# Side-chain swaps in a nanobody against a penicillin-binding transpeptidase domain

The target is a penicillin-binding transpeptidase domain protein from Actinomycetes: MVEGLRGMMRDVVTSGTATRIADQGEIYGKTGEAEVDGGSHAWFVGYRGDIAFATLVVRGGSSDNAVAVTRDMFVALPEGY

The starting nanobody, numbered sequentially rather than by an antibody scheme: EVQLVESGGGLVQPGGSLRLSCAASGGQMNYVPDGWFRQAPGKEREFVAAIGMDLLWIAYADSVKGRFTISADNSKNTAYLQMNSLKPEDTAVYYCAKVAQGRDEDWGQGTLVTVSS

This is the structural model for those sequences.
């Protein structure tokens, strides 16, 4: 059960909707888009090792935009984290 | 040049709460610290929490998720860490930082949090 979900969340990064962040280590996650009047919110939630994250881009359209914001977060972390 | 000053540490019993503050000074009105790290005696510094400058993202270490809440007040150039349900394992010197700098030289002096009965 847990291994199946973990594998699907890994696939999101290695071959699915979040490949943009694949160069930031062993990331697991799930993307989504929530439709709203005149657009959609974009989100990406997940973890890398002991770091859990959640990103929401209000009216961000494609979930790829939430993945890009999350990638920028990991790029900005100090070396070793 | 910006200086970061942590405050709010102290001695607290397990299950208790503390709120840490990190104030930035040095002439930059829009400089807001956005990350917290900690170092327990004899251990390497570890990530605790961070929040994006535009509030688009939040990240927590698994060990504090659900218990700690990071926030920021841009009008005061201040970041906060609300620590609830504290455990002895949370005992450490807590440091704030501006994560987006990509360097680790801009740490403050830290504030000591001791969780002990």
């Amino acid at each position: 059960m847990v291994e199946g979900l973990r594998g699907m969340m890994r696939d999101v990064v290695t071959s699915g909707t979040a490949t943009r962040i694949a160069d930031q280590g062993e990331i697991y996650g799930k993307t989504g888009e929530a439709e709203v009047d005149g657009g959609s919110h974009a989100w990406f939630v997940g973890y890398r090792g002991d770091i859990a994250f959640a990103t929401l881009v209000v009216r961000g359209g494609s979930s790829d935009n939430a993945v890009a914001v999350t990638r920028d977060m990991f790029v900005a972390l100090p070396e070793g984290y | 040049e910006v200086q970061l000053v942590e405050s709010g540490g102290g001695l607290v019993q397990p299950g208790g709460s503390l709120r840490l503050s990190c104030a930035a000074s040095g002439g930059q009105m829009n400089y807001v610290p956005d990350g917290w790290f900690r170092q327990a005696p004899g251990k390497e510094r570890e990530f605790v929490a961070a929040i994006g400058m535009d509030l688009l993202w939040i990240a927590y270490a698994d060990s504090v998720k659900g218990r700690f809440t990071i926030s920021a007040d841009n009008s005061k150039n201040t970041a906060y860490l609300q620590m609830n349900s504290l455990k002895p394992e949370d005992t450490a010197v807590y440091y704030c930082a501006k994560v987006a700098q990509g360097r680790d030289e801009d740490w403050g002096q830290g504030t000591l949090v001791t969780v002990s009965s």

Nothing here is measured; all structures and effects on binding are computed predictions.

Trial 1. Leu56His changes a binder CDR2 residue that pairs, backbone to backbone, with the target's own Leu56 in a strand and leans on the target's helical Val69. The swap is expected to weaken binding. The variant has no reliable pose, perhaps because a polar imidazole is a poor partner for valine.

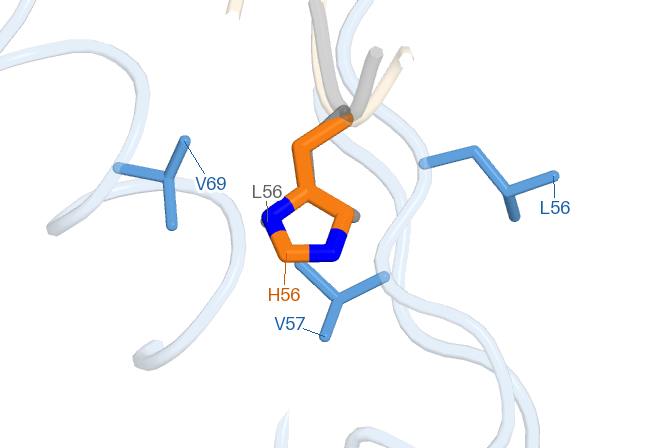
Leu56His beside target Leu56, Val57 and Val69, with the old side chain gray, the new one orange and target residues blue. The close-ups each come from a single predicted structure, whose polar contacts are dashed; the discussion ignores those that don't recur across predictions.

Trial 2. Leu56Phe/Trp57Ile/Ala59Glu alters the same leucine and two CDR2 neighbours: Trp57 lies against target Thr55, Val69 and Met73, and Ala59 against target Phe53 and Met73. Carrying these swaps, the binder is predicted to attach less firmly. Its placement becomes uncertain. Losing the indole or pushing a carboxylate against nonpolar groups could each be responsible.

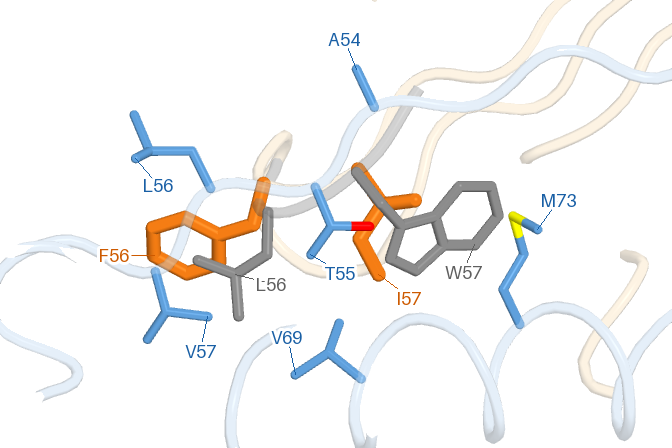
Trp57Ile and Leu56Phe overlaid on the earlier pose, near target Thr55, Val69 and Met73.

Trial 3. Leu56Tyr again replaces the binder leucine that touches target Leu56 and Val69. In the prediction, this variant performs on par with the incumbent, still the starting design, and is not kept. Tyr56 retains the backbone bond but leaves Val69, while binder Glu46 comes near the like-charged target Asp50. The position can evidently accommodate a ring, though this one earns nothing.

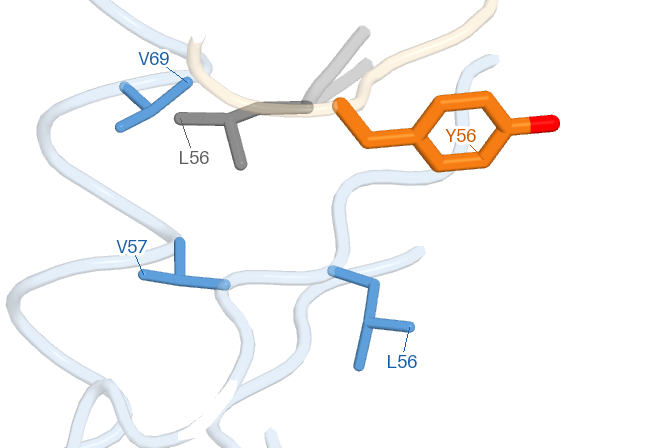
Leu56Tyr with target Leu56, Val57 and Val69.

Trial 4. Ile58Met/Ala59Ser changes binder Ile58, whose backbone bonds to target Ala54, and Ala59, which sits against target Phe53 and Met73. Modelled engagement of the target wanes, and no dependable pose emerges. Isoleucine's β-branching favors an extended strand, and serine brings a hydroxyl to a greasy spot, so either swap might unsettle the pairing.

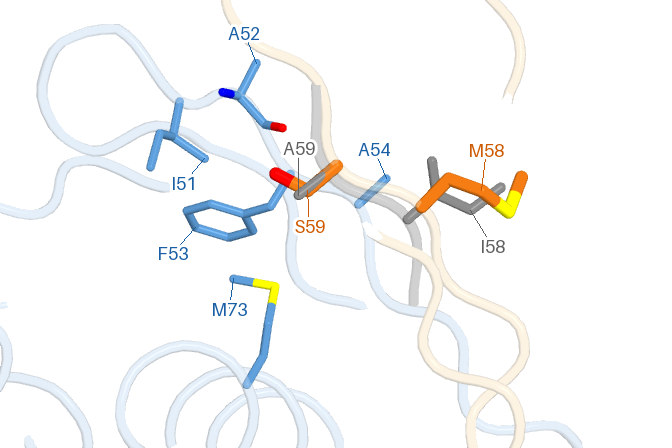
Ala59Ser and Ile58Met overlaid on the earlier pose, near target Phe53, Ala54 and Met73.

Trial 5. Trp57Asn/Ile58Phe/Ala100Tyr replaces the tryptophan covering target Thr55, Val69 and Met73, the isoleucine paired with target Ala54, and a CDR3 alanine that grazes target Ala76. The predicted outcome is a loss of binding. The complex cannot be placed with confidence. I suspect the small polar amide at 57, but this trial cannot separate the three swaps.

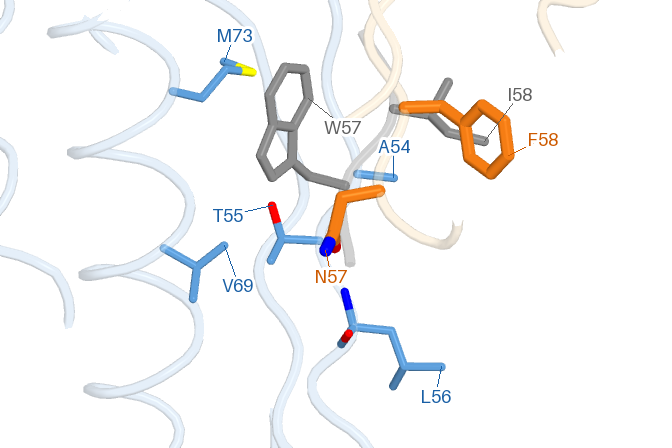
Trp57Asn and Ile58Phe overlaid on the earlier pose, near target Ala54, Thr55, Val69 and Met73.

Trial 6. Leu56Met returns to the binder leucine that pairs with target Leu56 and touches Val69. Once the swap is made, the binder is predicted to grip more tightly, and this variant becomes the incumbent. Met56 keeps both interactions and adds target Val57. A longer, flexible, nonpolar chain can probably settle against both valines in a way that leucine and the rings cannot.

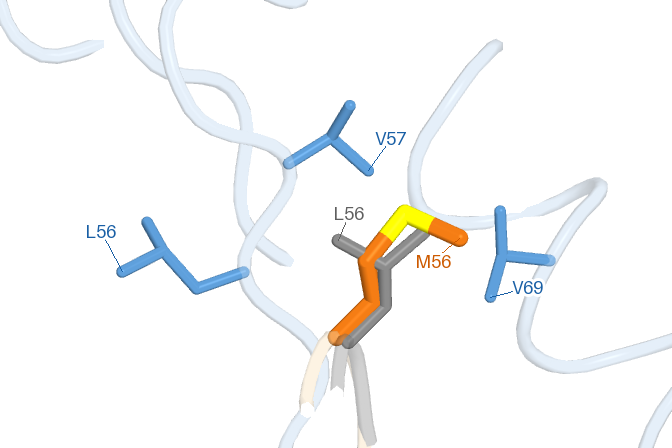
Leu56Met with target Leu56, Val57 and Val69.

Trial 7. Arg103Lys exchanges a binder CDR3 residue that has no consistent contact with the target. It is expected to leave binding about as it is, and the incumbent stays. The lysine finds no steady partner either, and with the positive charge preserved, the target presumably sees little difference.

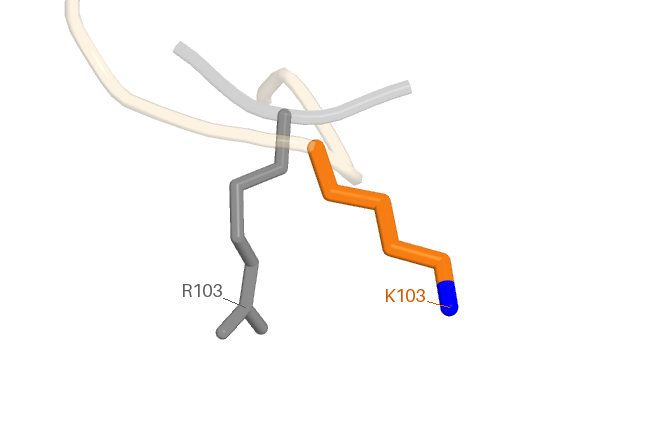
Arg103Lys, with no target residue close enough to be drawn.

Trial 8. Leu55Tyr/Arg103Lys/Glu105Trp changes one CDR2 and two CDR3 residues, none in steady contact with the target. Carrying them, the binder is predicted to attach far more firmly, and all three pass into the new incumbent. Trp105 hydrogen-bonds to the backbone of target Ala76 and lies across Ala76, Leu77 and Pro78, where the helix runs into a loop. Tyr55 and Lys103 still lack partners.

Elsewhere, binder Pro33 meets target Met73 and binder Met53 reaches Val69 and Met73, while binder Phe47 leaves Leu77 and Trp57 leaves Thr55 and Val69. The new indole, offering both a broad nonpolar face and an NH donor, is the likeliest source of the gain, though it is not tested alone.

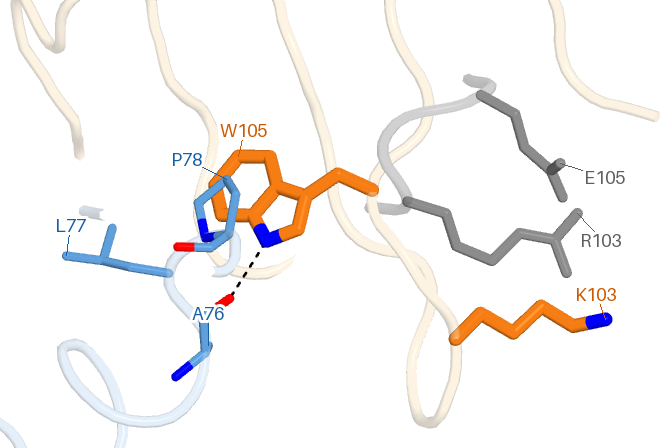
Glu105Trp and Arg103Lys near target Ala76, Leu77 and Pro78, with the old binder overlaid on the new pose.

Trial 9. Gly52Tyr/Trp57Tyr replaces a binder glycine that just brushes target Met73 and the tryptophan, which now rests on target Phe53, Thr70 and Met73. The variant is predicted to perform worse than the incumbent. Tyr57 keeps the tryptophan's partners, and both Tyr52 and binder Trp105 reach Met73, but binder Met53 loses Met73 and Met56 loses Val69. A ring in place of glycine may crowd its neighbours, or the smaller ring at 57 may fill the site less well.

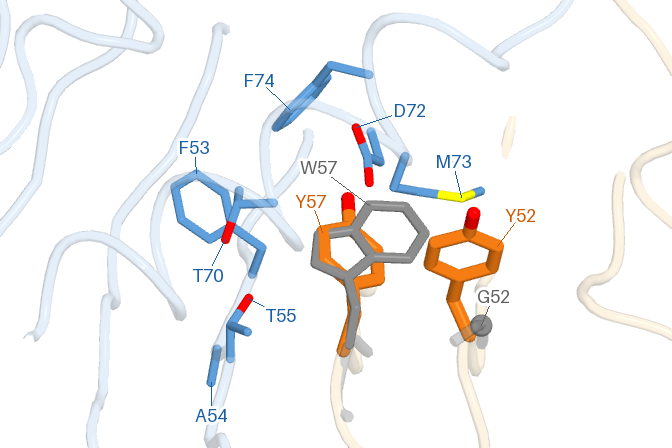
Trp57Tyr and Gly52Tyr with target Phe53, Thr70 and Met73.

Trial 10. Val32Pro/Ile58Phe alters a CDR1 valine touching target Met73 and the isoleucine bonded to target Ala54. Computed engagement weakens. Phe58 preserves the backbone bond, but Pro32 has no steady hold on the target. The lost methionine contact is a plausible cause, although proline may also reshape CDR1 and the phenylalanine may carry its own cost.

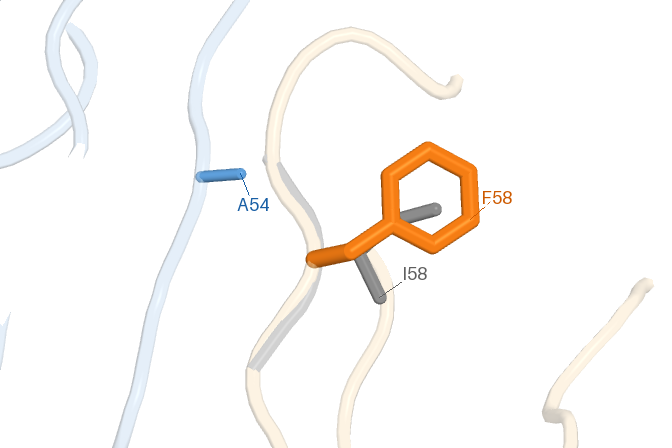
Ile58Phe beside target Ala54.

Trial 11. Trp57Asn, this time alone, replaces the binder indole lying against target Phe53, Thr70 and Met73. The predicted outcome is a large loss of binding, with no trustworthy pose. This swap could therefore have sufficed to sink trial 5. Asparagine is probably too small and too polar to cover the nonpolar surface between the target's strand and helix.

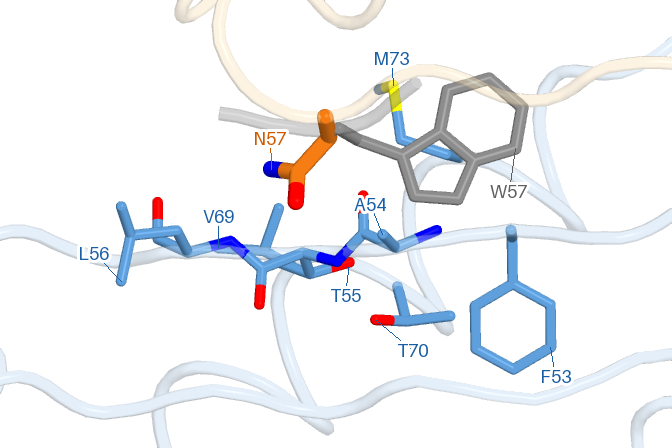
Trp57Asn overlaid on the earlier pose, near target Phe53, Thr70 and Met73.

Trial 12. Trp57Tyr/Ile58Phe/Ala59Trp changes that tryptophan, the isoleucine paired with target Ala54, and the alanine now touching only target Phe53. With these swaps, the binder is expected to grip far more loosely. Its position on the target is unresolved. Tyr57 and Phe58 each allowed a pose in trials 9 and 10, so suspicion falls on fitting an indole into an alanine's space, or on the combined changes.

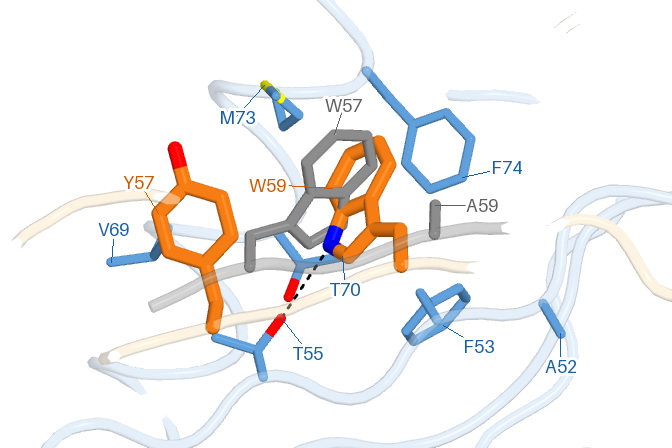
Trp57Tyr and Ala59Trp with target Phe53, Thr70 and Met73.

Trial 13. Met56Ile/Trp57Ser replaces the binder methionine against target Val57 and Val69 and the tryptophan against target Phe53, Thr70 and Met73. The pair is expected to weaken binding greatly, and no convincing pose is found. Serine likely fails much as asparagine does, which obscures whatever the shorter, branched isoleucine contributes.

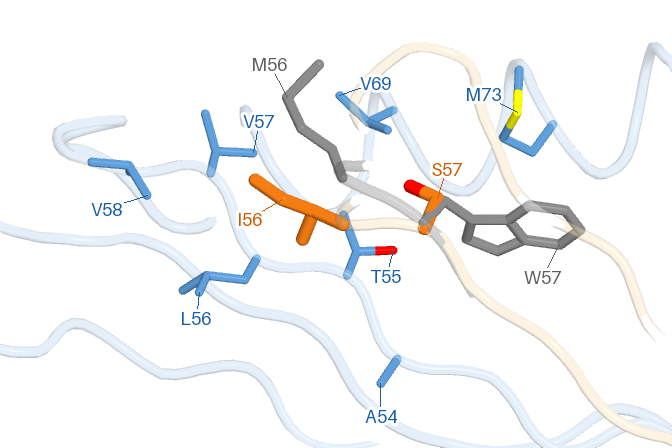
Trp57Ser and Met56Ile overlaid on the earlier pose, near target Thr55, Val57, Val69 and Met73.

Trial 14. Trp57Met is another single swap of the residue covering target Phe53, Thr70 and Met73. Carrying it, the binder is predicted to attach less firmly. Met57 touches target Thr55 and Met73 but not Phe53 or Thr70. Binder Pro33 and Met53 also leave Met73, while Phe47 regains target Leu77. Methionine costs less than asparagine, which suggests that nonpolar character helps but cannot replace the breadth of the indole.

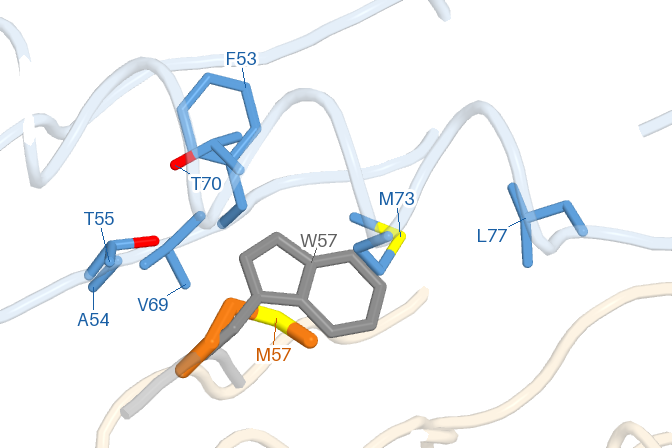
Trp57Met with target Phe53, Thr55, Thr70 and Met73.

Trial 15. Ile58Trp/Trp105Phe changes the isoleucine paired with target Ala54 and the tryptophan that bonds to target Ala76 and covers Ala76, Leu77 and Pro78. In the prediction, the variant performs far worse than the incumbent. Trp58 keeps the backbone bond and adds packing against Ala54, whereas Phe105 retains only Pro78. Phenylalanine is smaller and has no side-chain donor, so position 105 is the likelier culprit, without clearing Trp58.

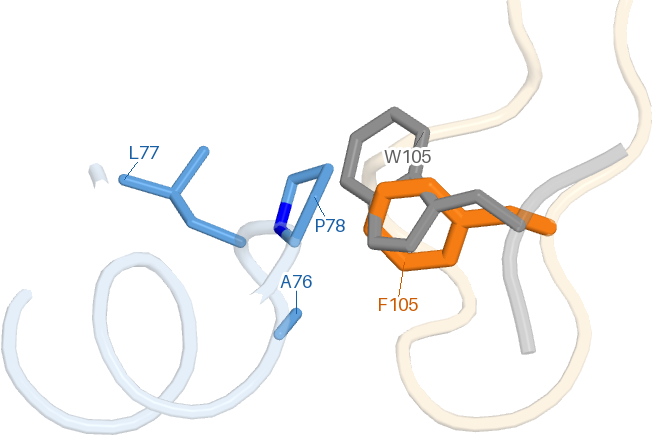
Trp105Phe with target Ala76, Leu77 and Pro78.

Trial 16. Met56Gly/Ile58Arg/Trp105Tyr replaces the binder residues paired with target Leu56 and Ala54, along with the tryptophan over target Ala76 to Pro78. Modelled engagement falls sharply, leaving no reliable pose. Glycine removes the side chain that met the target's valines and may loosen the strand, and tyrosine places its donor differently from tryptophan. The blame cannot be divided among the three swaps.

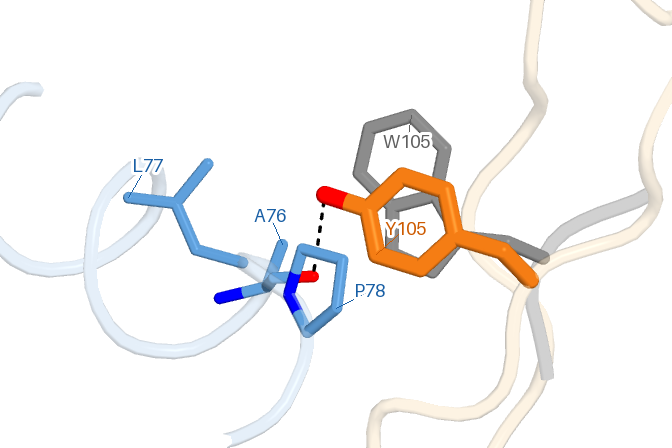
Trp105Tyr with target Ala76, Leu77 and Pro78.

Trial 17. Val32Leu/Gly52Lys/Ala59Gly alters the binder valine touching target Met73, the glycine skimming it, and the alanine against target Phe53. The computed outcome is a loss of binding. Leu32 has no steady contact, Lys52 only grazes target Val69, and Gly59 only grazes target Ala52 and Phe53. Binder Met53 also loses Val69 and Met73. Several small nonpolar contacts thin out together, which probably explains the decline.

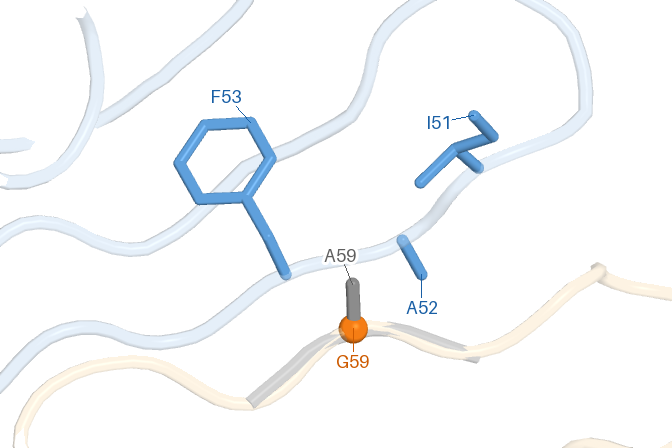
Ala59Gly with target Ile51, Ala52 and Phe53.

Trial 18. Val99Met/Gly102Pro changes two CDR3 residues with no steady target contact in the incumbent, although Val99 touched target Ala76 and Leu77 in the starting design. Once both swaps are made, the binder is predicted to grip more tightly, and the variant becomes the incumbent. Met99 reaches target Ala76, Pro102 brushes Val75 and Ala76, and binder Lys103 now hydrogen-bonds to the backbone of target Phe74 and Val75.

Binder Trp57 regains target Thr55, while binder Pro33 and Met53 give up their helix contacts. Proline may stiffen CDR3 in a shape that presents the lysine to the end of the helix, where free carbonyls welcome a positive charge, but neither swap is isolated.

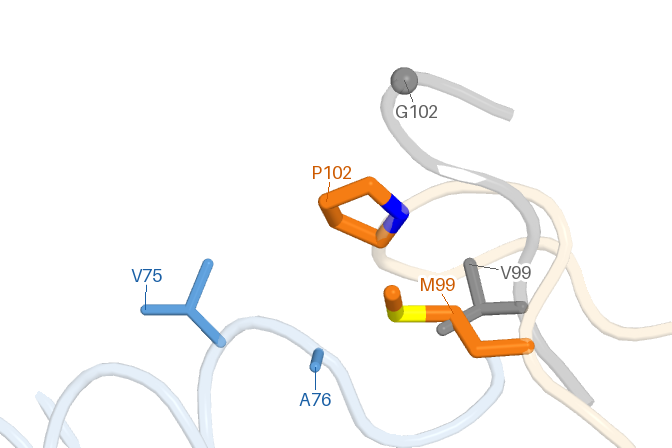
Val99Met and Gly102Pro with target Val75 and Ala76.

The best design overall is that of trial 18, carrying Leu55Tyr/Leu56Met/Val99Met/Gly102Pro/Arg103Lys/Glu105Trp. It has a confidently modelled interface and is predicted to bind far better than the start.

Its sequence: EVQLVESGGGLVQPGGSLRLSCAASGGQMNYVPDGWFRQAPGKEREFVAAIGMDYMWIAYADSVKGRFTISADNSKNTAYLQMNSLKPEDTAVYYCAKMAQPKDWDWGQGTLVTVSS

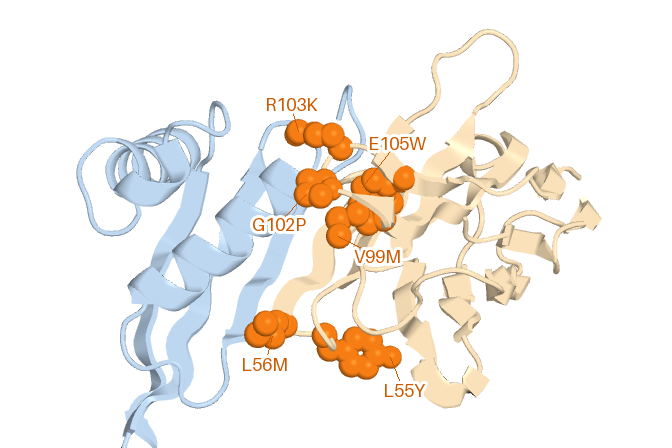
The whole final complex, with the target pale blue, the binder pale orange and side chains that differ from the start as orange spheres.

For this target, the predictions favor a binder that pairs with its strand: binder residues 56, 58, 60 and 62 bond backbone to backbone with target Leu56, Ala54, Ala52 and Asp50. Along that stretch they favor a flexible nonpolar methionine at 56, reaching target Val57 and Val69, and tryptophan at 57, over target Met73. Ile58 and the small Ala59 are best retained, as are Val32 and Gly52, though all four are only ever changed alongside other residues.

At the end of the target's helix, the predictions favor tryptophan at binder position 105, supplying a hydrogen bond and broad cover for target Ala76 to Pro78, with Met99, Pro102 and Lys103 as a supporting set. The binder's framework completes the interface: Phe37, Phe47 and Trp107 between them cover target Ile51, Pro78 and Tyr81, and Arg45 bonds to Tyr81. The swaps to avoid are histidine at 56 and anything smaller at 57, especially a polar residue; variants that shrink the ring at 105 or put bulk or polarity at 59 are also predicted to bind less well.